The target is a 3'-5' exonuclease domain-containing protein from Lolium: MEHLARNPAPLTQVYHLMAEGMSFKVMVALRARRVEKWIKCVKRDYLENAPIKCVGLDCEFTNPREGDQRAAILQLSAVSENLVFQICRADEVPQALKEFLQDGSIRFCGAAIGKDVEKLSPYDIHITSAYDLQ

The starting nanobody, numbered sequentially along its chain: EVQLVESGGGLVQAGGSLRLSCAASGSISGIYISRWYRQAPGKQRELVASILSDGSTYYVDSVKGRFTISRDNAENTLYLQMNSLKPEDTAVYYCWDLIGSDGIRHYWGQGTQVTVSS

Predicted starting complex, target first:
């Protein structure tokens, strides 16, 4: 028996993944409070003392046939810590996330980042330092 | 390679108007988002207004109804029409663009001073 549908029930889960001998932690979050915790930990553990603060950014988008297109999923990566925030279904967008993304001292990098930055604007999220490395 | 140059700042009495311009030059393949920021003395730089590629606009509450952001895509020029100016609007105003050139990245202008006297 094989399940083809993804189980939607766990709203916040932490996954430990291995890729090419490296360990990655992925937090899948629906709740603003989990996003706030992720940010606090990443700032403390990886960014506070870094000479150059870099965070990977990627988005998935809503279906444009269901209304104005916006980010559906926001993905953030700092070293081995990864957040997958289901922003379009979240209880709220926390102020800590808005402040994190507006912090000009943090470089947010991603492929084709222009659309990602644009489609976060409906959430009152205005990324200040955005770089496309591809 | 890409330069943003603001103009149109100056001294104006409360209740007056100014129009800021920001010309983008260089190797530009497209502009995704344009914004105006401002920084008053002793304060952090704050977002004032944004305009997206589809023409959608966003404003901070303190300027809604008084300021209008617009862009001339043919001339790669961003505008801020500032009406009903108040002394608290006094700041250095900066343009910010997210631009495709050799990759996508943001750029800042050098700023233009706006001073509103009471």
């Amino acid at each position: 028996m094989e399940h083809l549908a993804r189980n939607p029930a766990p709203l916040t889960q932490v996954y430990h993944l291995m890729a090419e001998g490296m360990s990655f932690k992925v937090m899948v979050a629906l709740r603003a409070r989990r996003v706030e915790k992720w940010i606090k930990c990443v700032k403390r553990d990886y960014l506070e003392n870094a000479p150059i603060k870099c965070v990977g950014l990627d988005c998935e988008f809503t279906n444009p046939r269901e209304g104005d297109q916006r980010a559906a999923i926001l993905q953030l990566s700092a070293v081995s810590e990864n957040l997958v925030f289901q922003i379009c279904r979240a209880d709220e967008v926390p102020q800590a996330l808005k402040e994190f993304l507006q912090d000009g001292s943090i470089r947010f990098c991603g492929a084709a980042i222009g659309k990602d930055v644009e489609k976060l604007s409906p959430y009152d999220i205005h990324i200040t330092s955005a770089y496309d490395l591809q | 390679e890409v330069q943003l140059v603001e103009s149109g700042g100056g001294l104006v009495q409360a209740g007056g108007s100014l129009r800021l311009s920001c010309a983008a030059s260089g190797s530009i393949s497209g502009i995704y988002i344009s914004r105006w920021y401002r920084q008053a003395p002793g304060k952090q730089r704050e977002l004032v207004a944004s305009i997206l590629s589809d023409g959608s606009t966003y404003y901070v509450d303190s300027v809604k109804g008084r300021f209008t952001i617009s862009r001339d895509n043919a001339e790669n020029t961003l505008y801020l029409q500032m009406n009903s100016l108040k002394p608290e609007d006094t700041a250095v105003y900066y343009c910010w663009d997210l631009i495709g050139s050799d990759g996508i990245r943001h750029y800042w202008g050098q700023g233009t001073q706006v001073t509103v006297s009471s």

Nothing here is measured in a laboratory: every structure and every effect is a computed prediction.

The first nanobody mutant is I33A/S101T/I104S/R105G. In CDR1, I33 rests against target V117 and E118. In CDR3, I104 contacts target A112 and G114 and pairs backbones with D132, R105 grazes target A130 and Y131, and S101 has no steady partner. The mutant's predicted affinity, set against the start, comes out ahead. A33 loses its contacts and S104 and G105 only brush the target, while binder Y32 gains target K115 and binder S53 loses a backbone hydrogen bond. These contacts do not explain the gain. All four mutations pass into the template, the best design so far.

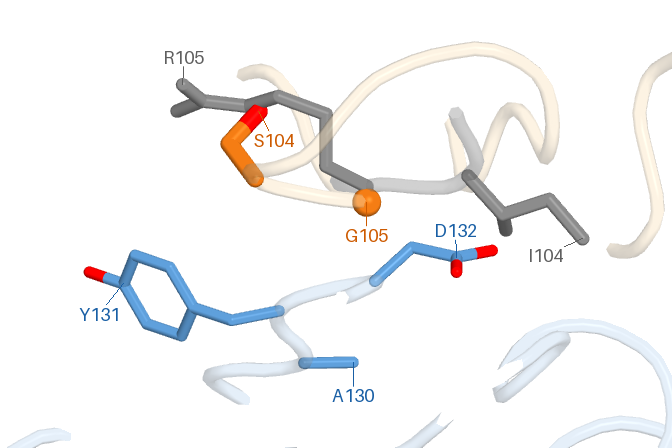
I104S/R105G near target A130, Y131 and D132, with the old binder laid onto the new pose, old side chains gray, new ones orange and target residues blue. Here and below, any dashes link polar atoms that lie close in one sampled model; a bond that most other predictions lack is treated as absent in the text.

S56D/S104I changes a CDR2 serine with no lasting contact and a CDR3 serine that brushes target Y131 and D132. The pair is predicted to weaken binding. Neither new residue holds a contact, so restoring isoleucine does not restore its original packing, which may have depended on neighboring residues.

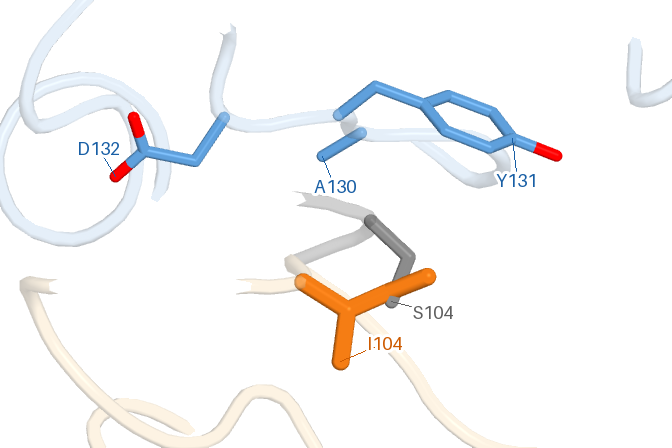
S104I beside target A130, Y131 and D132.

S104L/G105R enlarges two CDR3 residues that lightly touch the target strand from A130 to D132. It is classed as sharply lowering predicted affinity. No reliable bound arrangement emerges, perhaps because the loop needs small residues here to lie along the strand.

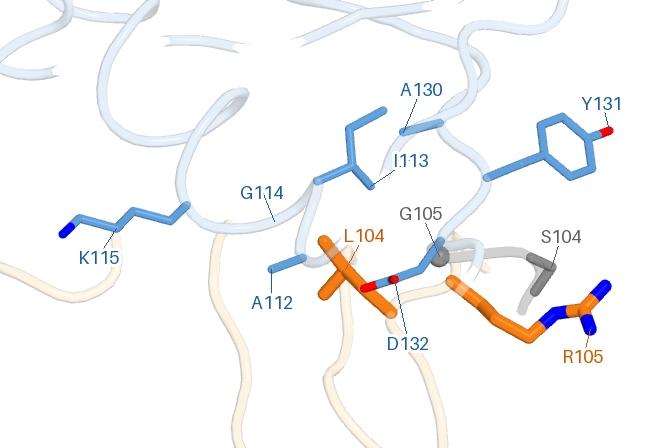
S104L/G105R laid onto the template's pose, near target G114 and A130 to D132.

Y58W/H106R alters two well-connected residues. Y58 in CDR2 lies against target S121 and H126 and hydrogen-bonds to the S121 backbone, while H106 in CDR3 meets target S129 and Y131 and bonds to the A130 backbone. Evaluated for binding, the mutant receives a strongly unfavorable computed call. Its placement is uncertain, but either larger side chain could disrupt closely fitted hydrogen bonds.

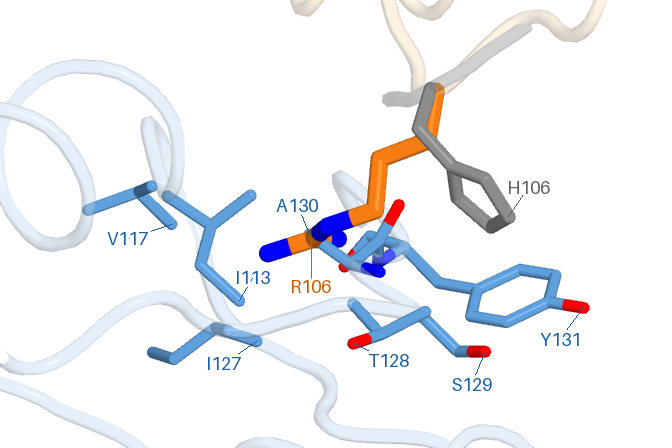
H106R laid onto the template's pose, near target S129, A130 and Y131.

R35K/D54Q/Y58G/G100E spans all three loops. R35 in CDR1 shares target H126 with binder Y58 and hydrogen-bonds to the target I127 backbone, while D54 and G100 skim target E118 and D132, respectively. If we introduce these mutations, we see much looser modelled binding, with no dependable pose. Lysine lacks arginine's flat hydrogen-bonding head and glycine removes the ring at 58, either of which might contribute.

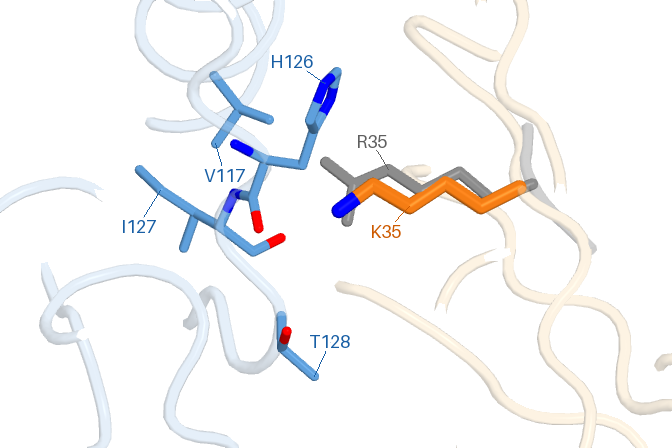
R35K laid onto the template's pose, near target H126, I127 and T128.

R35Y/S104F puts aromatic rings in place of the arginine bonded to target I127 and the serine beside target D132. What it produces, in prediction, is far weaker binding. The binder cannot be placed with confidence; a lost arginine bond and crowding in CDR3 are both plausible causes.

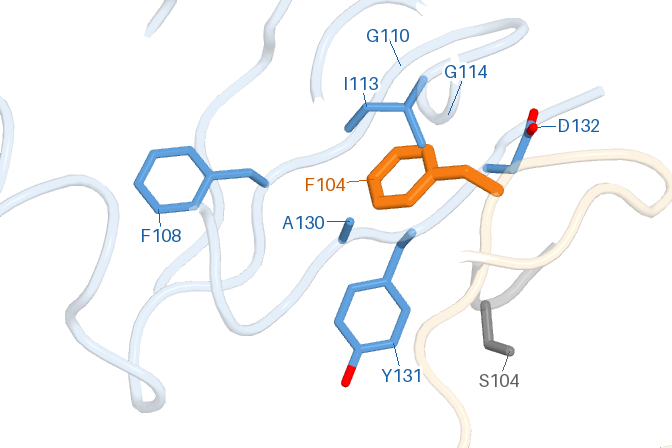
S104F laid onto the template's pose, near target I113, G114 and D132.

D54N/Y58L neutralizes a CDR2 aspartate near target E118 and replaces the tyrosine bridging target S121 and H126. Its computed affinity falls behind the template's. N54 still skims E118, while L58 keeps H126 but loses both packing and hydrogen bonding with S121. Leucine probably does only part of the tyrosine's job.

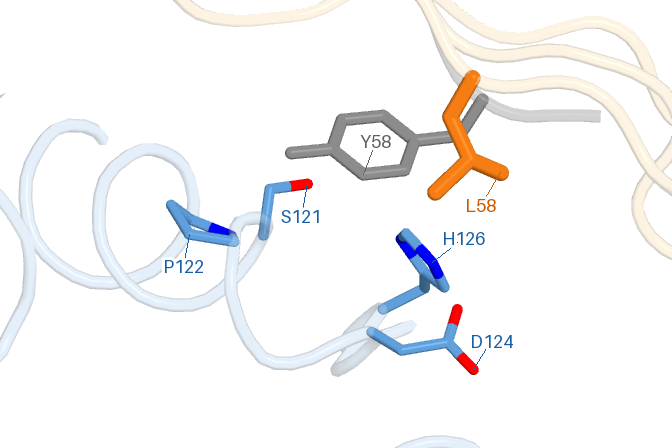
Y58L among target S121, P122, D124 and H126.

S29F/S53N/S104I/G105R changes an unengaged CDR1 serine and the CDR2 serine bonded to target E118, and restores the starting residues beside target D132. The combination is predicted to weaken binding greatly, and yields no trustworthy pose. This fits a preference for small residues at 104 and 105, although a disturbed E118 bond could also matter.

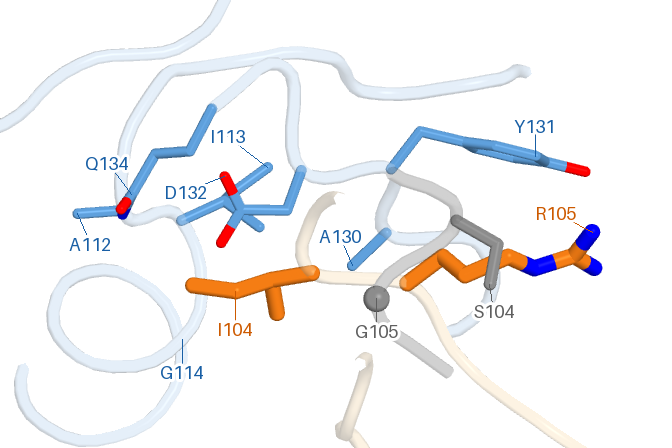
S104I/G105R laid onto the template's pose, near target G114, Y131 and D132.

G103T/S104M adds bulk to two CDR3 residues that graze target D132. The mutant is classed as strongly affinity-lowering in the prediction. Its contacts cannot be assigned reliably, but branched threonine may resist a turn that glycine allows, and methionine may be too long.

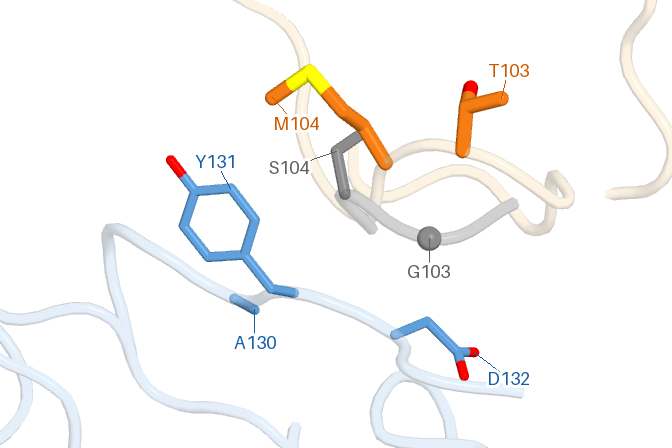
G103T/S104M beside target A130, Y131 and D132.

Y58F/L98D removes the hydroxyl from the tyrosine bonded to target S121 and replaces a CDR3 leucine nestled against target G114 and V117. The computed verdict on binding is strongly unfavorable, and the pose is unresolved. Burying a carboxylate against that nonpolar helix surface is likely to be costly, though the hydroxyl's share is unknown.

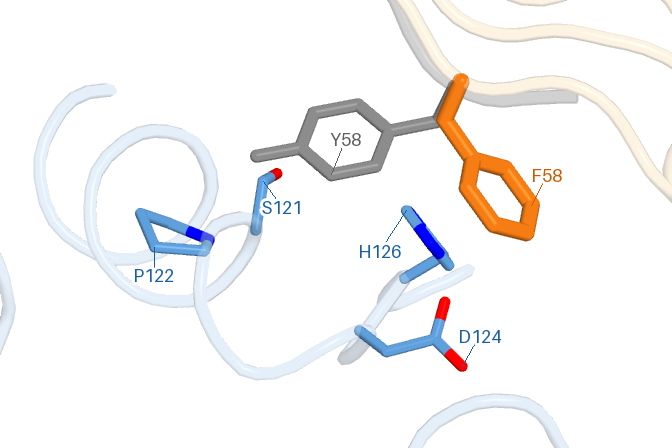
Y58F laid onto the template's pose, near target S121, D124 and H126.

S53I/D54N/Y58D/D102L changes two residues facing target E118, the tyrosine on target S121 and H126, and a CDR3 aspartate without a steady partner. With these in place, we expect much looser binding. No convincing complex forms in the model, possibly because CDR2 loses both a serine hydroxyl and its aromatic ring.

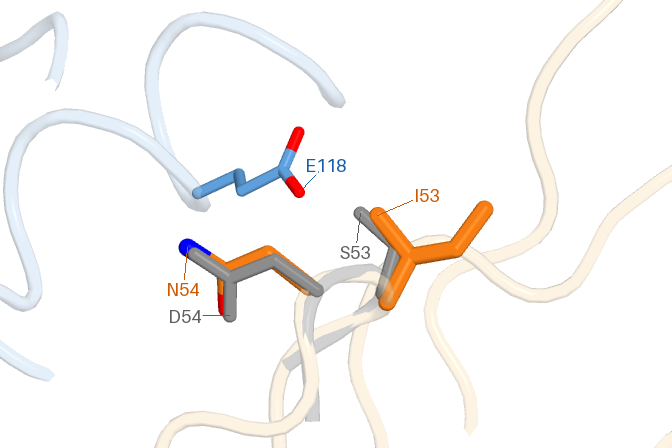
S53I/D54N laid onto the template's pose, near target E118.

A33T/G100S adds hydroxyls at a CDR1 alanine with no stable contact and a CDR3 glycine that skims target D132. What it produces is tighter predicted binding. T33 hydrogen-bonds to target E118 through both backbone and side chain, binder Y32 now leans on that glutamate, and binder S53 regains its backbone bond to it. S100 holds no contact, so the added donors around the carboxylate are the likelier cause, though T33 is not tested alone. Both mutations enter the template.

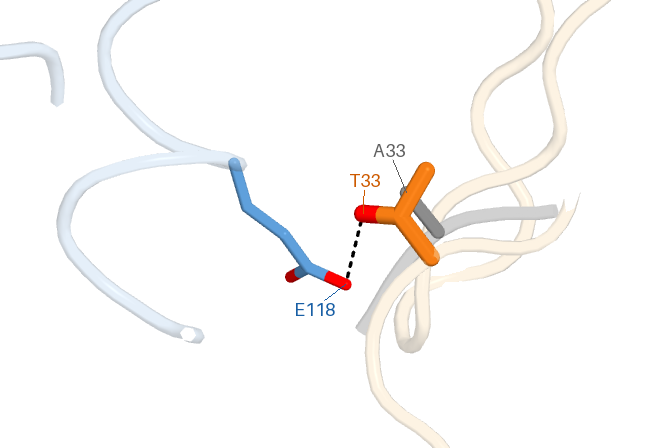
A33T beside target E118.

L52D/H106F replaces the CDR2 leucine lying on target E118 and S121 and the histidine bonded to target A130. It is predicted to bind far more weakly than the new template. D52 brings a negative charge close to E118. F106 still covers the strand but loses the A130 hydrogen bonds, and the template's backbone bond between binder S104 and target D132 disappears. Repulsion and poorer strand pairing probably both contribute.

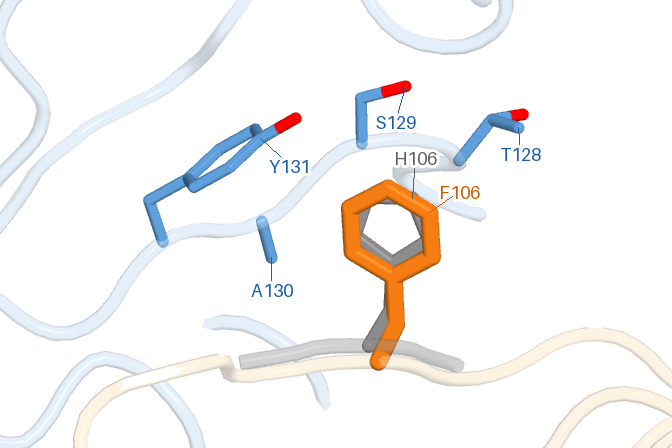
H106F along target T128, S129, A130 and Y131.

R35L/S104N exchanges the arginine at target H126 and I127 and the serine whose backbone pairs with target D132. The prediction marks it as severely affinity-lowering, with no settled pose. Leucine's side chain cannot donate a hydrogen bond, and asparagine may fit the loop less well than serine.

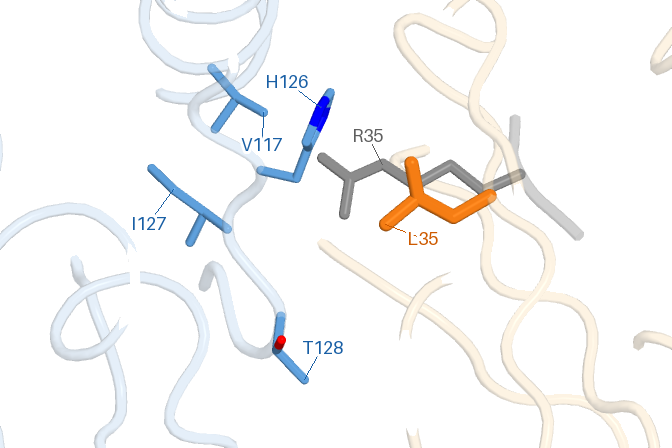
R35L near target V117, H126, I127 and T128.

L52F/G103T enlarges the leucine on target E118 and S121 and a glycine that brushes target D132 and Q134. The computed call on binding is strongly unfavorable. F52 keeps the same partners and T103 still grazes D132, but the backbone bonds from binder T33 to E118 and binder S104 to D132 are lost. Added bulk seems to shift the loops out of alignment.

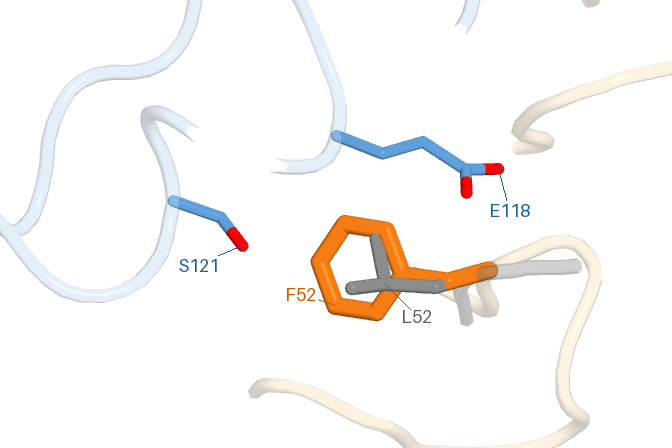
L52F beside target E118 and S121.

Y32V/S53D/S104N/G105I changes the CDR1 tyrosine covering target G114 and E118, the serine bonded to E118, and two small residues along the target strand at D132. The result is far weaker predicted binding, without a credible pose. An aspartate beside E118 would be repelled, and the lost ring and bulkier CDR3 may add to the cost.

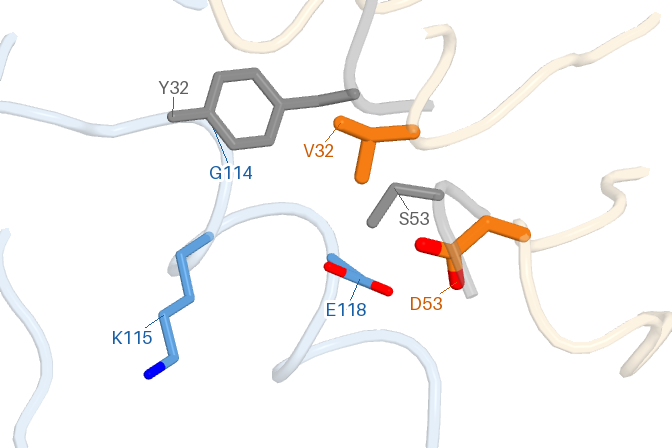
Y32V/S53D near target G114, K115 and E118.

The best design overall carries I33T/G100S/S101T/I104S/R105G. It is predicted to bind far better than the start, with moderate confidence in the modelled interface.

Its sequence is: EVQLVESGGGLVQAGGSLRLSCAASGSISGIYTSRWYRQAPGKQRELVASILSDGSTYYVDSVKGRFTISRDNAENTLYLQMNSLKPEDTAVYYCWDLISTDGSGHYWGQGTQVTVSS

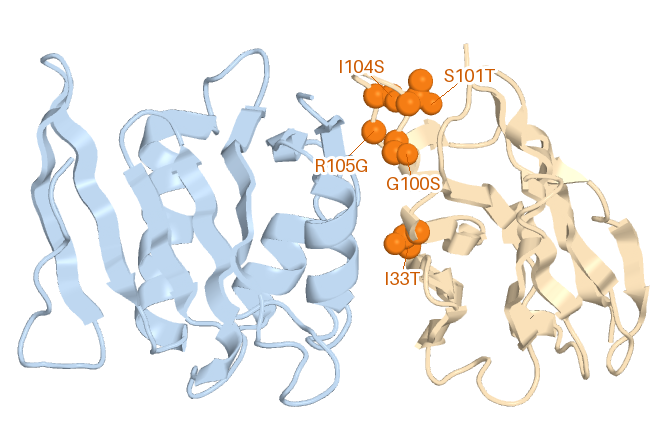
The final complex, with the target pale blue, the binder pale orange and side chains that differ from the start as orange spheres.

The predictions favor a binder that surrounds target E118 with neutral hydrogen-bond donors, here T33 and S53, while Y32, L52 and L98 cover the same helix with aromatic and aliphatic surface. Along target D124 to T128, they favor keeping R35 and Y58, which combine packing with hydrogen bonding. Binder L47, W96 and W108 also contact this stretch but are never varied. At the target strand from S129 to D132, the preferred CDR3 has histidine at 106 and small residues at 103 to 105, pairing backbones with A130 and D132.

The changes to avoid appear to be acidic side chains at binder 52, 53 or 98, added bulk at 52 or 103 to 105, and replacements for R35, Y58 or H106. Because every mutant combines mutations, these preferences for single positions remain inferences.